Client: The target is the broad specificity phosphatase PhoE from Rhodobacterales: MRVFYLSHPQIALDRQVPVPRWGLNHQGRLRLEAALSMSWHRKITRIVSSTESKAMETAAHFAEAKSLPLTAFPELHENDRSATGFLPPEEFEAVADAFFAHPDKSIRGWEPARRAQARVIAAVGQVLDGHETGDVLICGHGGVGTLLMLSLAGKPISRDADQPAGGGNLFAFDPESRALLFGWTPLEEMPPL

The starting nanobody, numbered sequentially along its chain, is: EVQLVESGGGVVQPGGSLRLSCAASGFISSGDIISWVRQAPGKGPEWVSSILLRSGTTLYADSVKGRFTISRDNSKNTLYLQMNSLRPEDTALYYCAKEYRGYPGGFDYSSQGTLVTVSS

Consultant: All structures and binding effects here come from computational prediction, not laboratory measurement.

Client: Give me a call on Gly106Glu in the binder: keep, cut, or indifferent?

Consultant: Indifferent; predicted binding is about flat, so the starting design stays. Position 106, in the CDR3 loop, only grazes the target's Leu13 with either residue. A carboxylate probably has little to offer that hydrophobic neighbor.

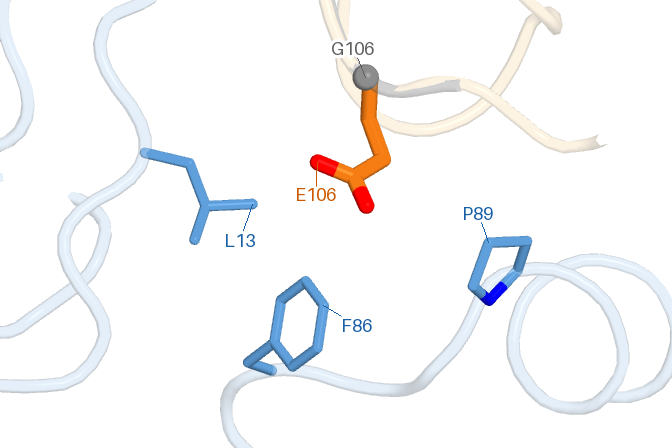
Gly106Glu, with the old residue gray, the new one orange, and target Leu13, Phe86 and Pro89 blue. Here and below, any dashes link polar atoms that lie close in one sampled model; the discussion ignores those that don't recur across predictions.

Client: Do Tyr100Ala, Arg101Lys and Gly106Leu together bring a gain in affinity?

Consultant: Yes, predicted affinity improves, making this the best design so far. Leu106 rests against the target's Leu13 and Phe86. Lys101 trades arginine's contact with target Ala165 for one with Asp162, and its backbone hydrogen-bonds to Glu93. Ala100 gives up most of tyrosine's contact with target Pro89 and Glu93. Covering the hydrophobic patch with leucine plausibly helps, but the three mutations share the credit.

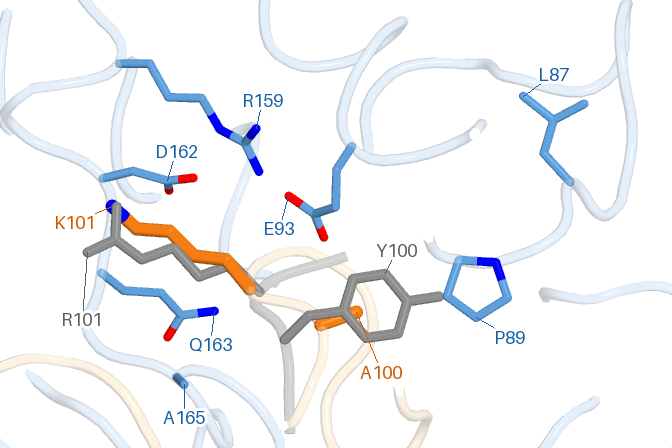
Arg101Lys and Tyr100Ala beside target Pro89, Glu93, Asp162 and Ala165.

Client: What happens to binding when that design also carries Gly31Lys, Thr57Arg and Pro104Gly?

Consultant: It probably deteriorates sharply, so none is kept. No reliable bound structure emerges. Beforehand, Gly31 shares a backbone hydrogen bond with target Ala165, Thr57 meets target Glu188, and Pro104 nestles among the target's His8, Gln10, Gly166 and Gly167. Losing the proline ring could cost both packing and rigidity, though the two added positive charges may also matter.

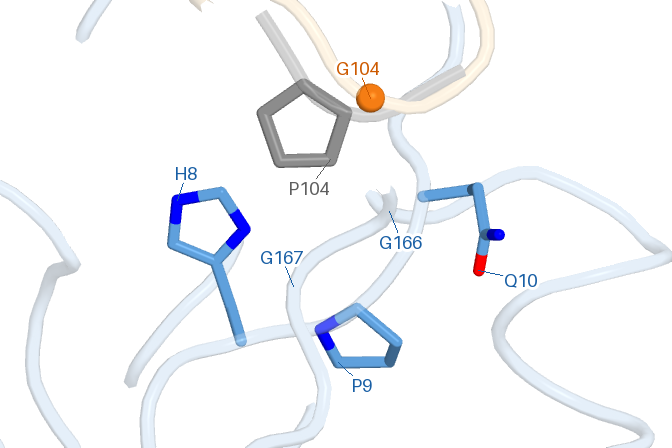
Pro104Gly among target His8, Gln10, Gly166 and Gly167.

Client: Would I regret ordering Leu52Ile, Ala100Tyr and Leu106Gly together?

Consultant: Probably; predicted binding gets much worse than in the best design so far. Tyr100 regains contact with target Pro89, but Gly106 loses leucine's packing against target Leu13 and Phe86, and Ile52, in CDR2, scarcely reaches target Glu188. I suspect the uncovered hydrophobic patch, although this design doesn't isolate it.

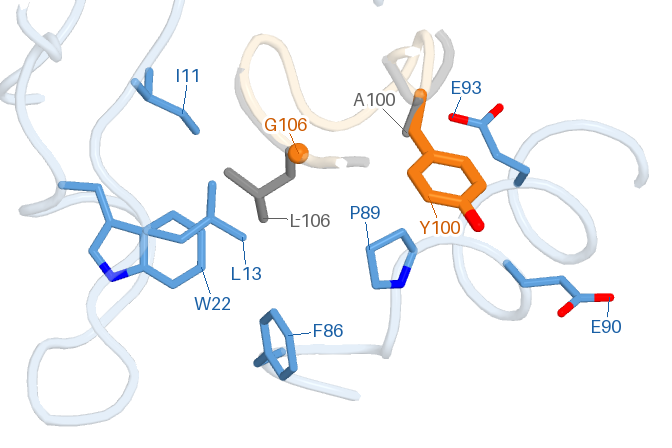
Leu106Gly and Ala100Tyr with target Leu13, Phe86, Pro89 and Glu93.

Client: With Asp32Ile, Lys101Tyr and Gly102His, would the binder hold the target more firmly?

Consultant: No, far less firmly in the prediction, so these are dropped. Tyr101 loses the backbone bond to target Glu93 but reaches Gln163 and Ala165. His102 retains its own backbone bond to Glu93, meets target Phe92, and bonds to Arg159 and Asp162. Position 32 makes little contact either way. The contacts, mostly gains, don't explain the decline.

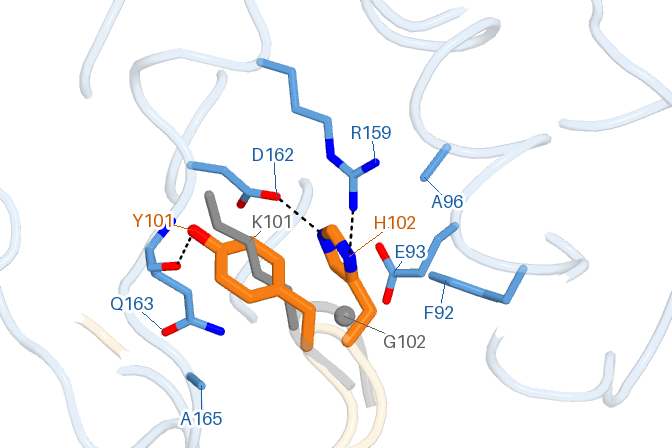
Gly102His and Lys101Tyr near target Phe92, Glu93, Arg159 and Asp162.

Client: What's your call on Ile33Val with Leu52Ile: keep, cut, or indifferent?

Consultant: Keep; modelled binding improves, and this becomes the best design so far. The smaller Val33 preserves contact with target Ala165, while Ile52 adds target Arg31 to the existing Glu188 contact. The binder's Glu99 also gains a hydrogen bond to the backbone of target Gly166. The pair may refine the fit while staying hydrophobic. Leu52Ile also appears in an earlier, weaker design, so a poor combination needn't condemn each member.

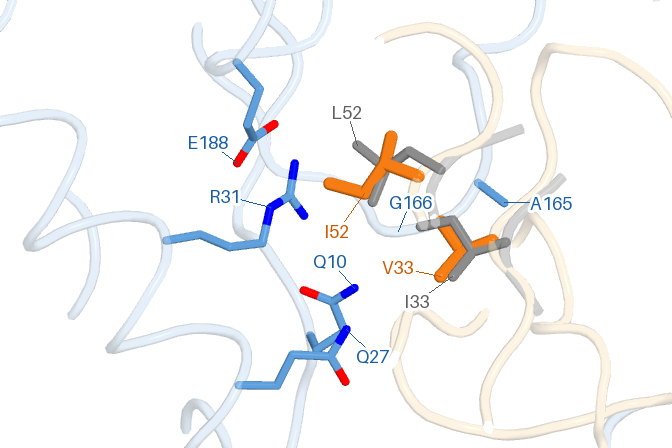
Ile33Val and Leu52Ile with target Arg31, Ala165, Gly166 and Glu188.

Client: Is Glu99Gln with Ala100Arg a gain-of-affinity pair?

Consultant: No, it greatly reduces predicted affinity and isn't kept. The binder can't be placed with confidence, so the new contacts are unknown. Glu99 normally bonds to the target's Gln10 and Gly166 backbone, and Ala100 lies against target Glu93. An amide may substitute poorly for the carboxylate, or arginine may disturb the loop despite the nearby negative charge.

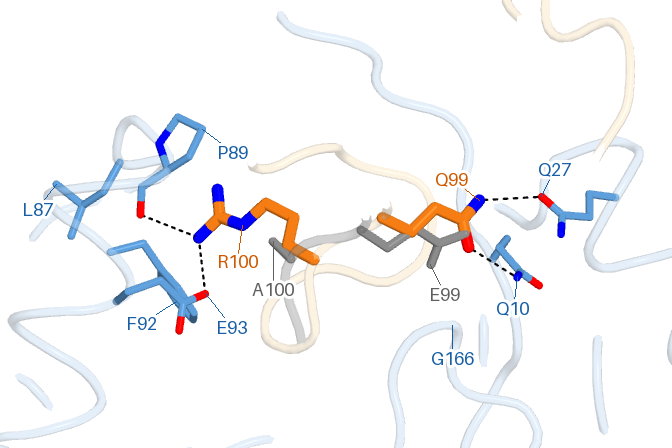
Glu99Gln and Ala100Arg near target Gln10, Glu93 and Gly166.

Client: What happens to binding with Arg54Ser, Ser55Tyr and Gly102His?

Consultant: It is expected to deteriorate badly, so the best design so far stands. Ser54 loses arginine's salt bridge to target Glu189, although Tyr55 now leans on the target's Pro186 and Glu189. His102 touches target Phe92 but lacks glycine's backbone bond to Glu93. The added aromatic packing seemingly can't repay those polar losses.

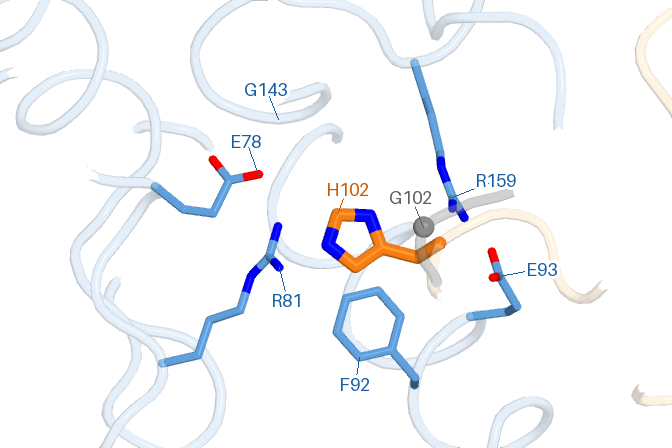
Gly102His beside target Phe92, Glu93 and Arg159.

Client: Is Leu59Lys with Gly102Asn something I'd regret ordering?

Consultant: Probably; computed binding gets much worse, with no dependable arrangement of the complex. Leu59 ordinarily lies against the target's Gln27 and Arg31, where a lysine could be repelled by the arginine. Asn102 also adds bulk where the binder's backbone meets target Glu93. Either could be responsible.

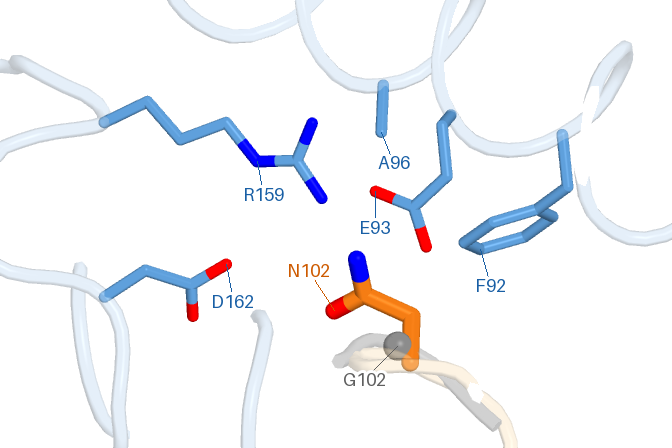
Gly102Asn with target Phe92, Glu93, Ala96 and Arg159.

Client: Would Gly31Asn alone make the binder hold on more firmly?

Consultant: Yes, more firmly by prediction, and it joins the best design so far. This CDR1 residue keeps its backbone hydrogen bond with target Ala165 and now also contacts Pro164. The side chain likely adds packing without disturbing the backbone pairing.

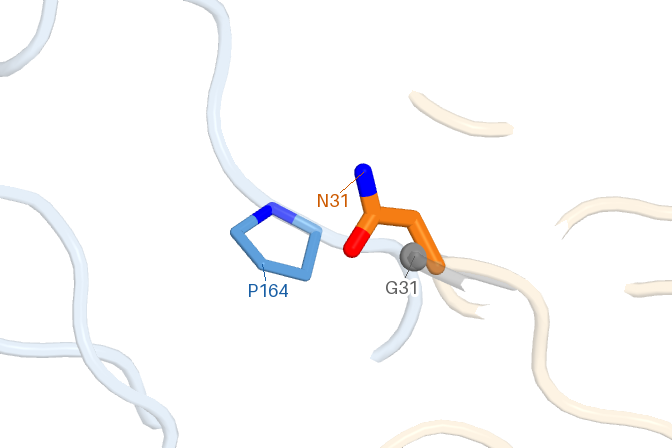
Gly31Asn beside target Pro164.

Client: Give me a call on Gly102Pro: keep, cut, or indifferent?

Consultant: Cut; predicted binding worsens greatly. Proline contacts the target's Phe92 and Glu93, but the backbone hydrogen bond to Glu93 disappears, as do bonds from binder Trp47 to target Gln27 and binder Glu99 to target Gly166. Proline has no amide hydrogen and restricts the backbone. Since one weak His102 design retains the Glu93 bond, I infer that glycine's small size or conformational freedom matters too.

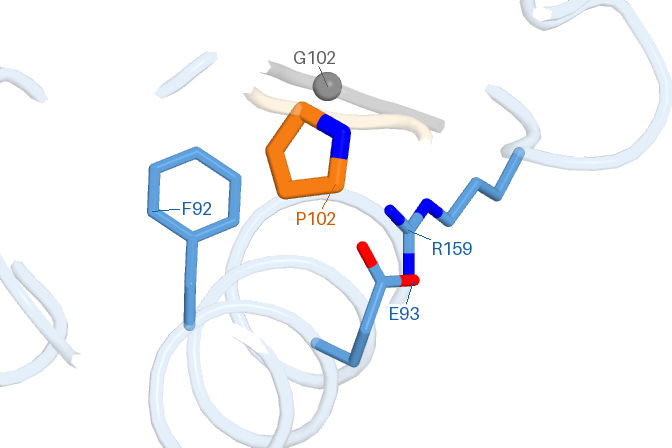
Gly102Pro near target Phe92, Glu93 and Arg159.

Client: Does Gly102Asn with Phe107Glu raise affinity?

Consultant: No, modelled affinity falls steeply, and neither is kept. Asn102 touches target Phe92 and hydrogen-bonds to Glu93, but binder positions 101 and 102 both lose their backbone bonds to that glutamate. Phe107 only brushes target Pro89, and Glu107 finds no stable partner. A shifted loop is plausible, from either mutation.

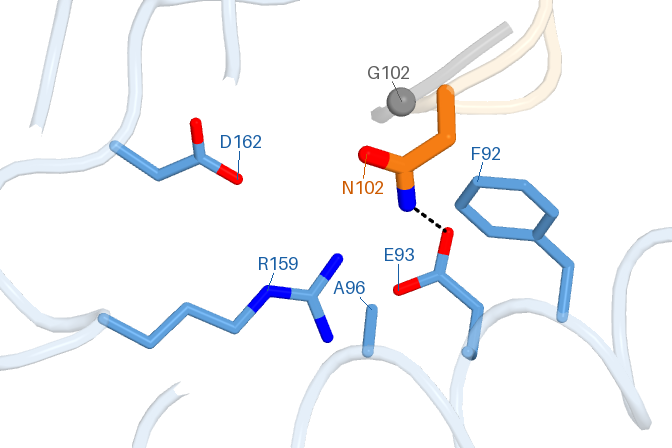
Gly102Asn among target Phe92, Glu93, Arg159 and Asp162.

Client: What happens when the binder carries Leu59Thr, Pro104Gly and Phe107Tyr?

Consultant: Binding is predicted to deteriorate severely, so these are left behind. Gly104 keeps the backbone bond with target Ile11 but loses all of proline's packing. Thr59 leaves the target's Gln27 and Arg31 for Glu188, while Tyr107 gains a hydrogen bond to Gln27. Both designs containing Pro104Gly fare poorly, which suggests the ring matters, though neither tests it alone.

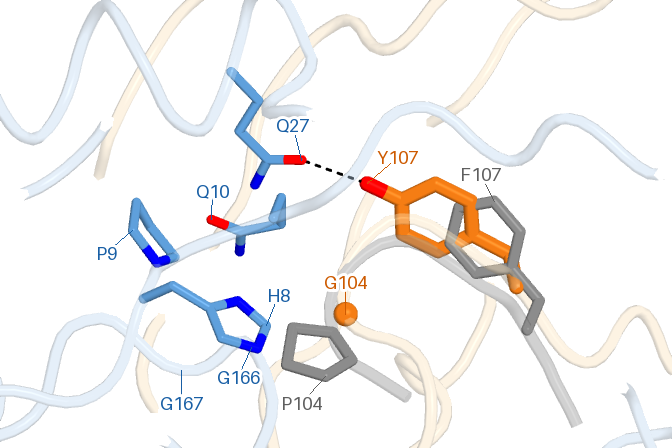
Pro104Gly and Phe107Tyr with target His8, Gln10, Gln27 and Gly166.

Client: Would I regret an order for Thr57Glu, Ala100Asn and Gly102Phe?

Consultant: Probably; expected binding is far weaker. Phe102 reaches the target's Phe92, Ala96, Phe100 and Arg159, but both backbone bonds to target Glu93 vanish, and Asn100 hardly touches it. Glu57 stays against target Glu188, now pairing two acids. Loop displacement and charge repulsion could each outweigh the new packing.

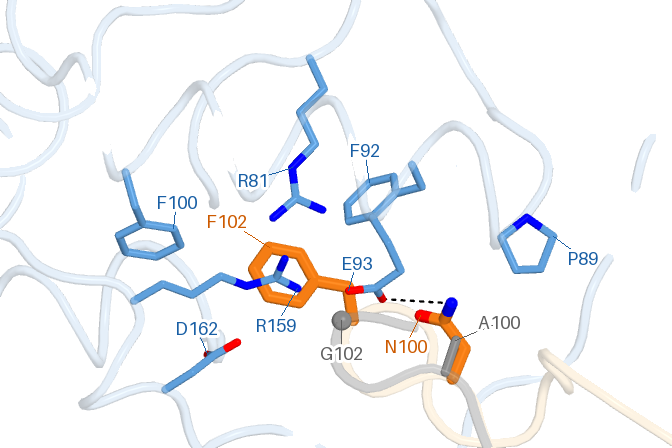
Gly102Phe and Ala100Asn near target Phe92, Glu93, Phe100 and Arg159.

Client: With Tyr103Phe, would the binder grip more firmly?

Consultant: No, about as firmly as before in the prediction, so tyrosine stays. Phenylalanine keeps the contacts with target Phe86, Pro89 and Phe92 and adds Ile11 and Trp22, without clear benefit. The ring appears to do the work, and the hydroxyl seems dispensable.

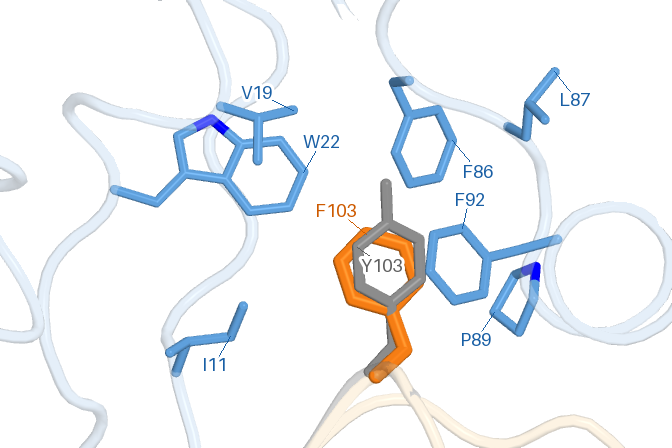
Tyr103Phe among target Ile11, Trp22, Phe86, Pro89 and Phe92.

Client: And your call on Arg54Lys with Tyr103Arg?

Consultant: Cut; computed binding worsens a great deal. Lys54 still touches the target's Pro186 and Glu189, but forms no salt bridge despite its positive charge. Arg103 retains target Phe92 and bonds to the Leu87 backbone, while losing Phe86 and Pro89. A charged group probably suits that hydrophobic pocket poorly, though the two effects can't be separated.

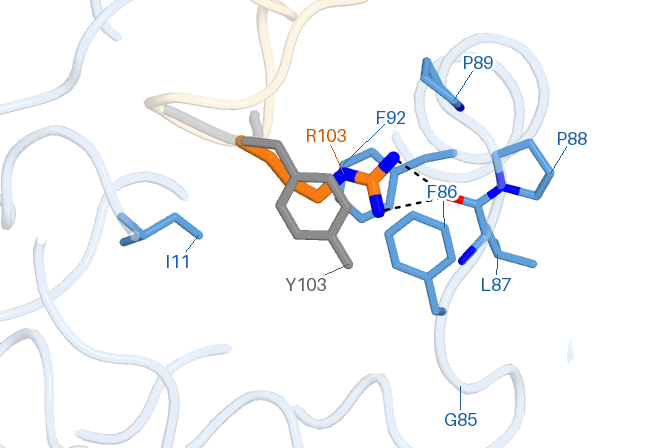
Tyr103Arg with target Phe86, Leu87, Pro89 and Phe92.

Client: Are Gly105Leu and Asp108Asn a gain-of-affinity combination?

Consultant: No, predicted affinity drops sharply. Gly105 only skims the target, whereas Leu105 presses on its Leu13 and Pro89. Asn108 loses most of aspartate's contact with target Pro89 and Glu90, and binder Glu99 loses its bond to target Gly166. The extra leucine may crowd a patch that Leu106 already covers, but Asn108 could contribute as well.

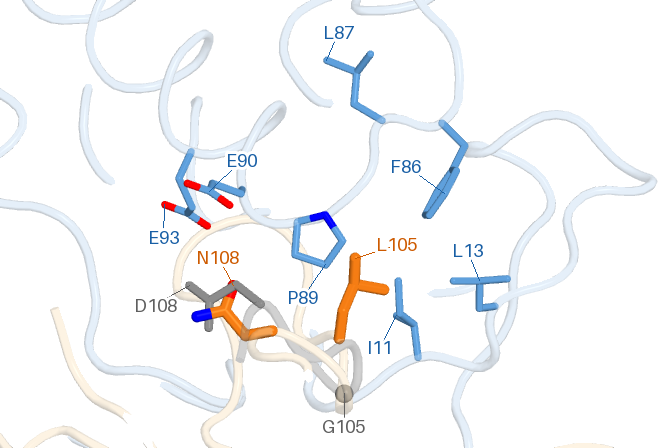
Gly105Leu and Asp108Asn beside target Leu13, Pro89 and Glu90.

Client: Which design is best overall?

Consultant: The one carrying Gly31Asn, Ile33Val, Leu52Ile, Tyr100Ala, Arg101Lys and Gly106Leu. It is predicted to bind far better than the start, with a confidently modelled interface: EVQLVESGGGVVQPGGSLRLSCAASGFISSNDVISWVRQAPGKGPEWVSSIILRSGTTLYADSVKGRFTISRDNSKNTLYLQMNSLRPEDTALYYCAKEAKGYPGLFDYSSQGTLVTVSS

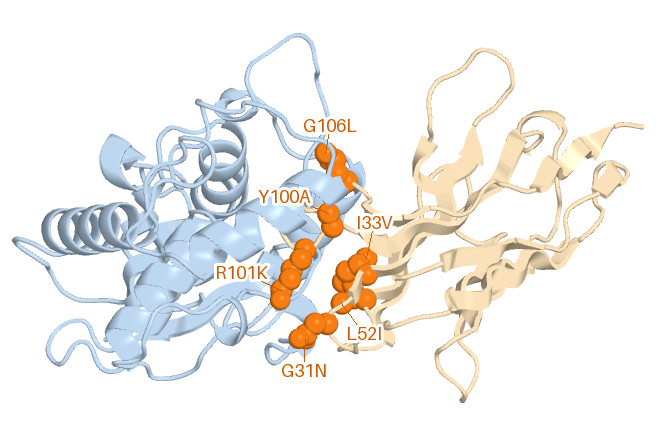
The final complex, with the target pale blue, the binder pale orange, and side chains that differ from the start as orange spheres.

Client: So what does this target want from a binder?

Consultant: The predictions favor a CDR3 that combines hydrophobic packing with backbone hydrogen bonds. That means an aromatic ring at 103 and leucine at 106 around target Phe86, and proline at 104 against target His8 and Gln10. Glu99 bonds to the target's Gln10 and Gly166, while Ala100, Lys101 and Gly102 run along its Glu93.

Outside that loop, they favor Asn31 and Val33 by target Pro164 and Ala165, aliphatic residues at 52 and 59 against target Arg31, and Arg54 paired with target Glu189. The binder's Trp47 and Ser50 bond to target Gln27, though neither is varied here.

They argue most consistently against replacing Gly102. On evidence from combined mutations only, they also disfavor removing Pro104, placing a charge at 103, enlarging Gly105, or giving up Glu99 or Arg54. Extra contacts seldom improve predicted binding here when existing hydrogen bonds are lost along the way.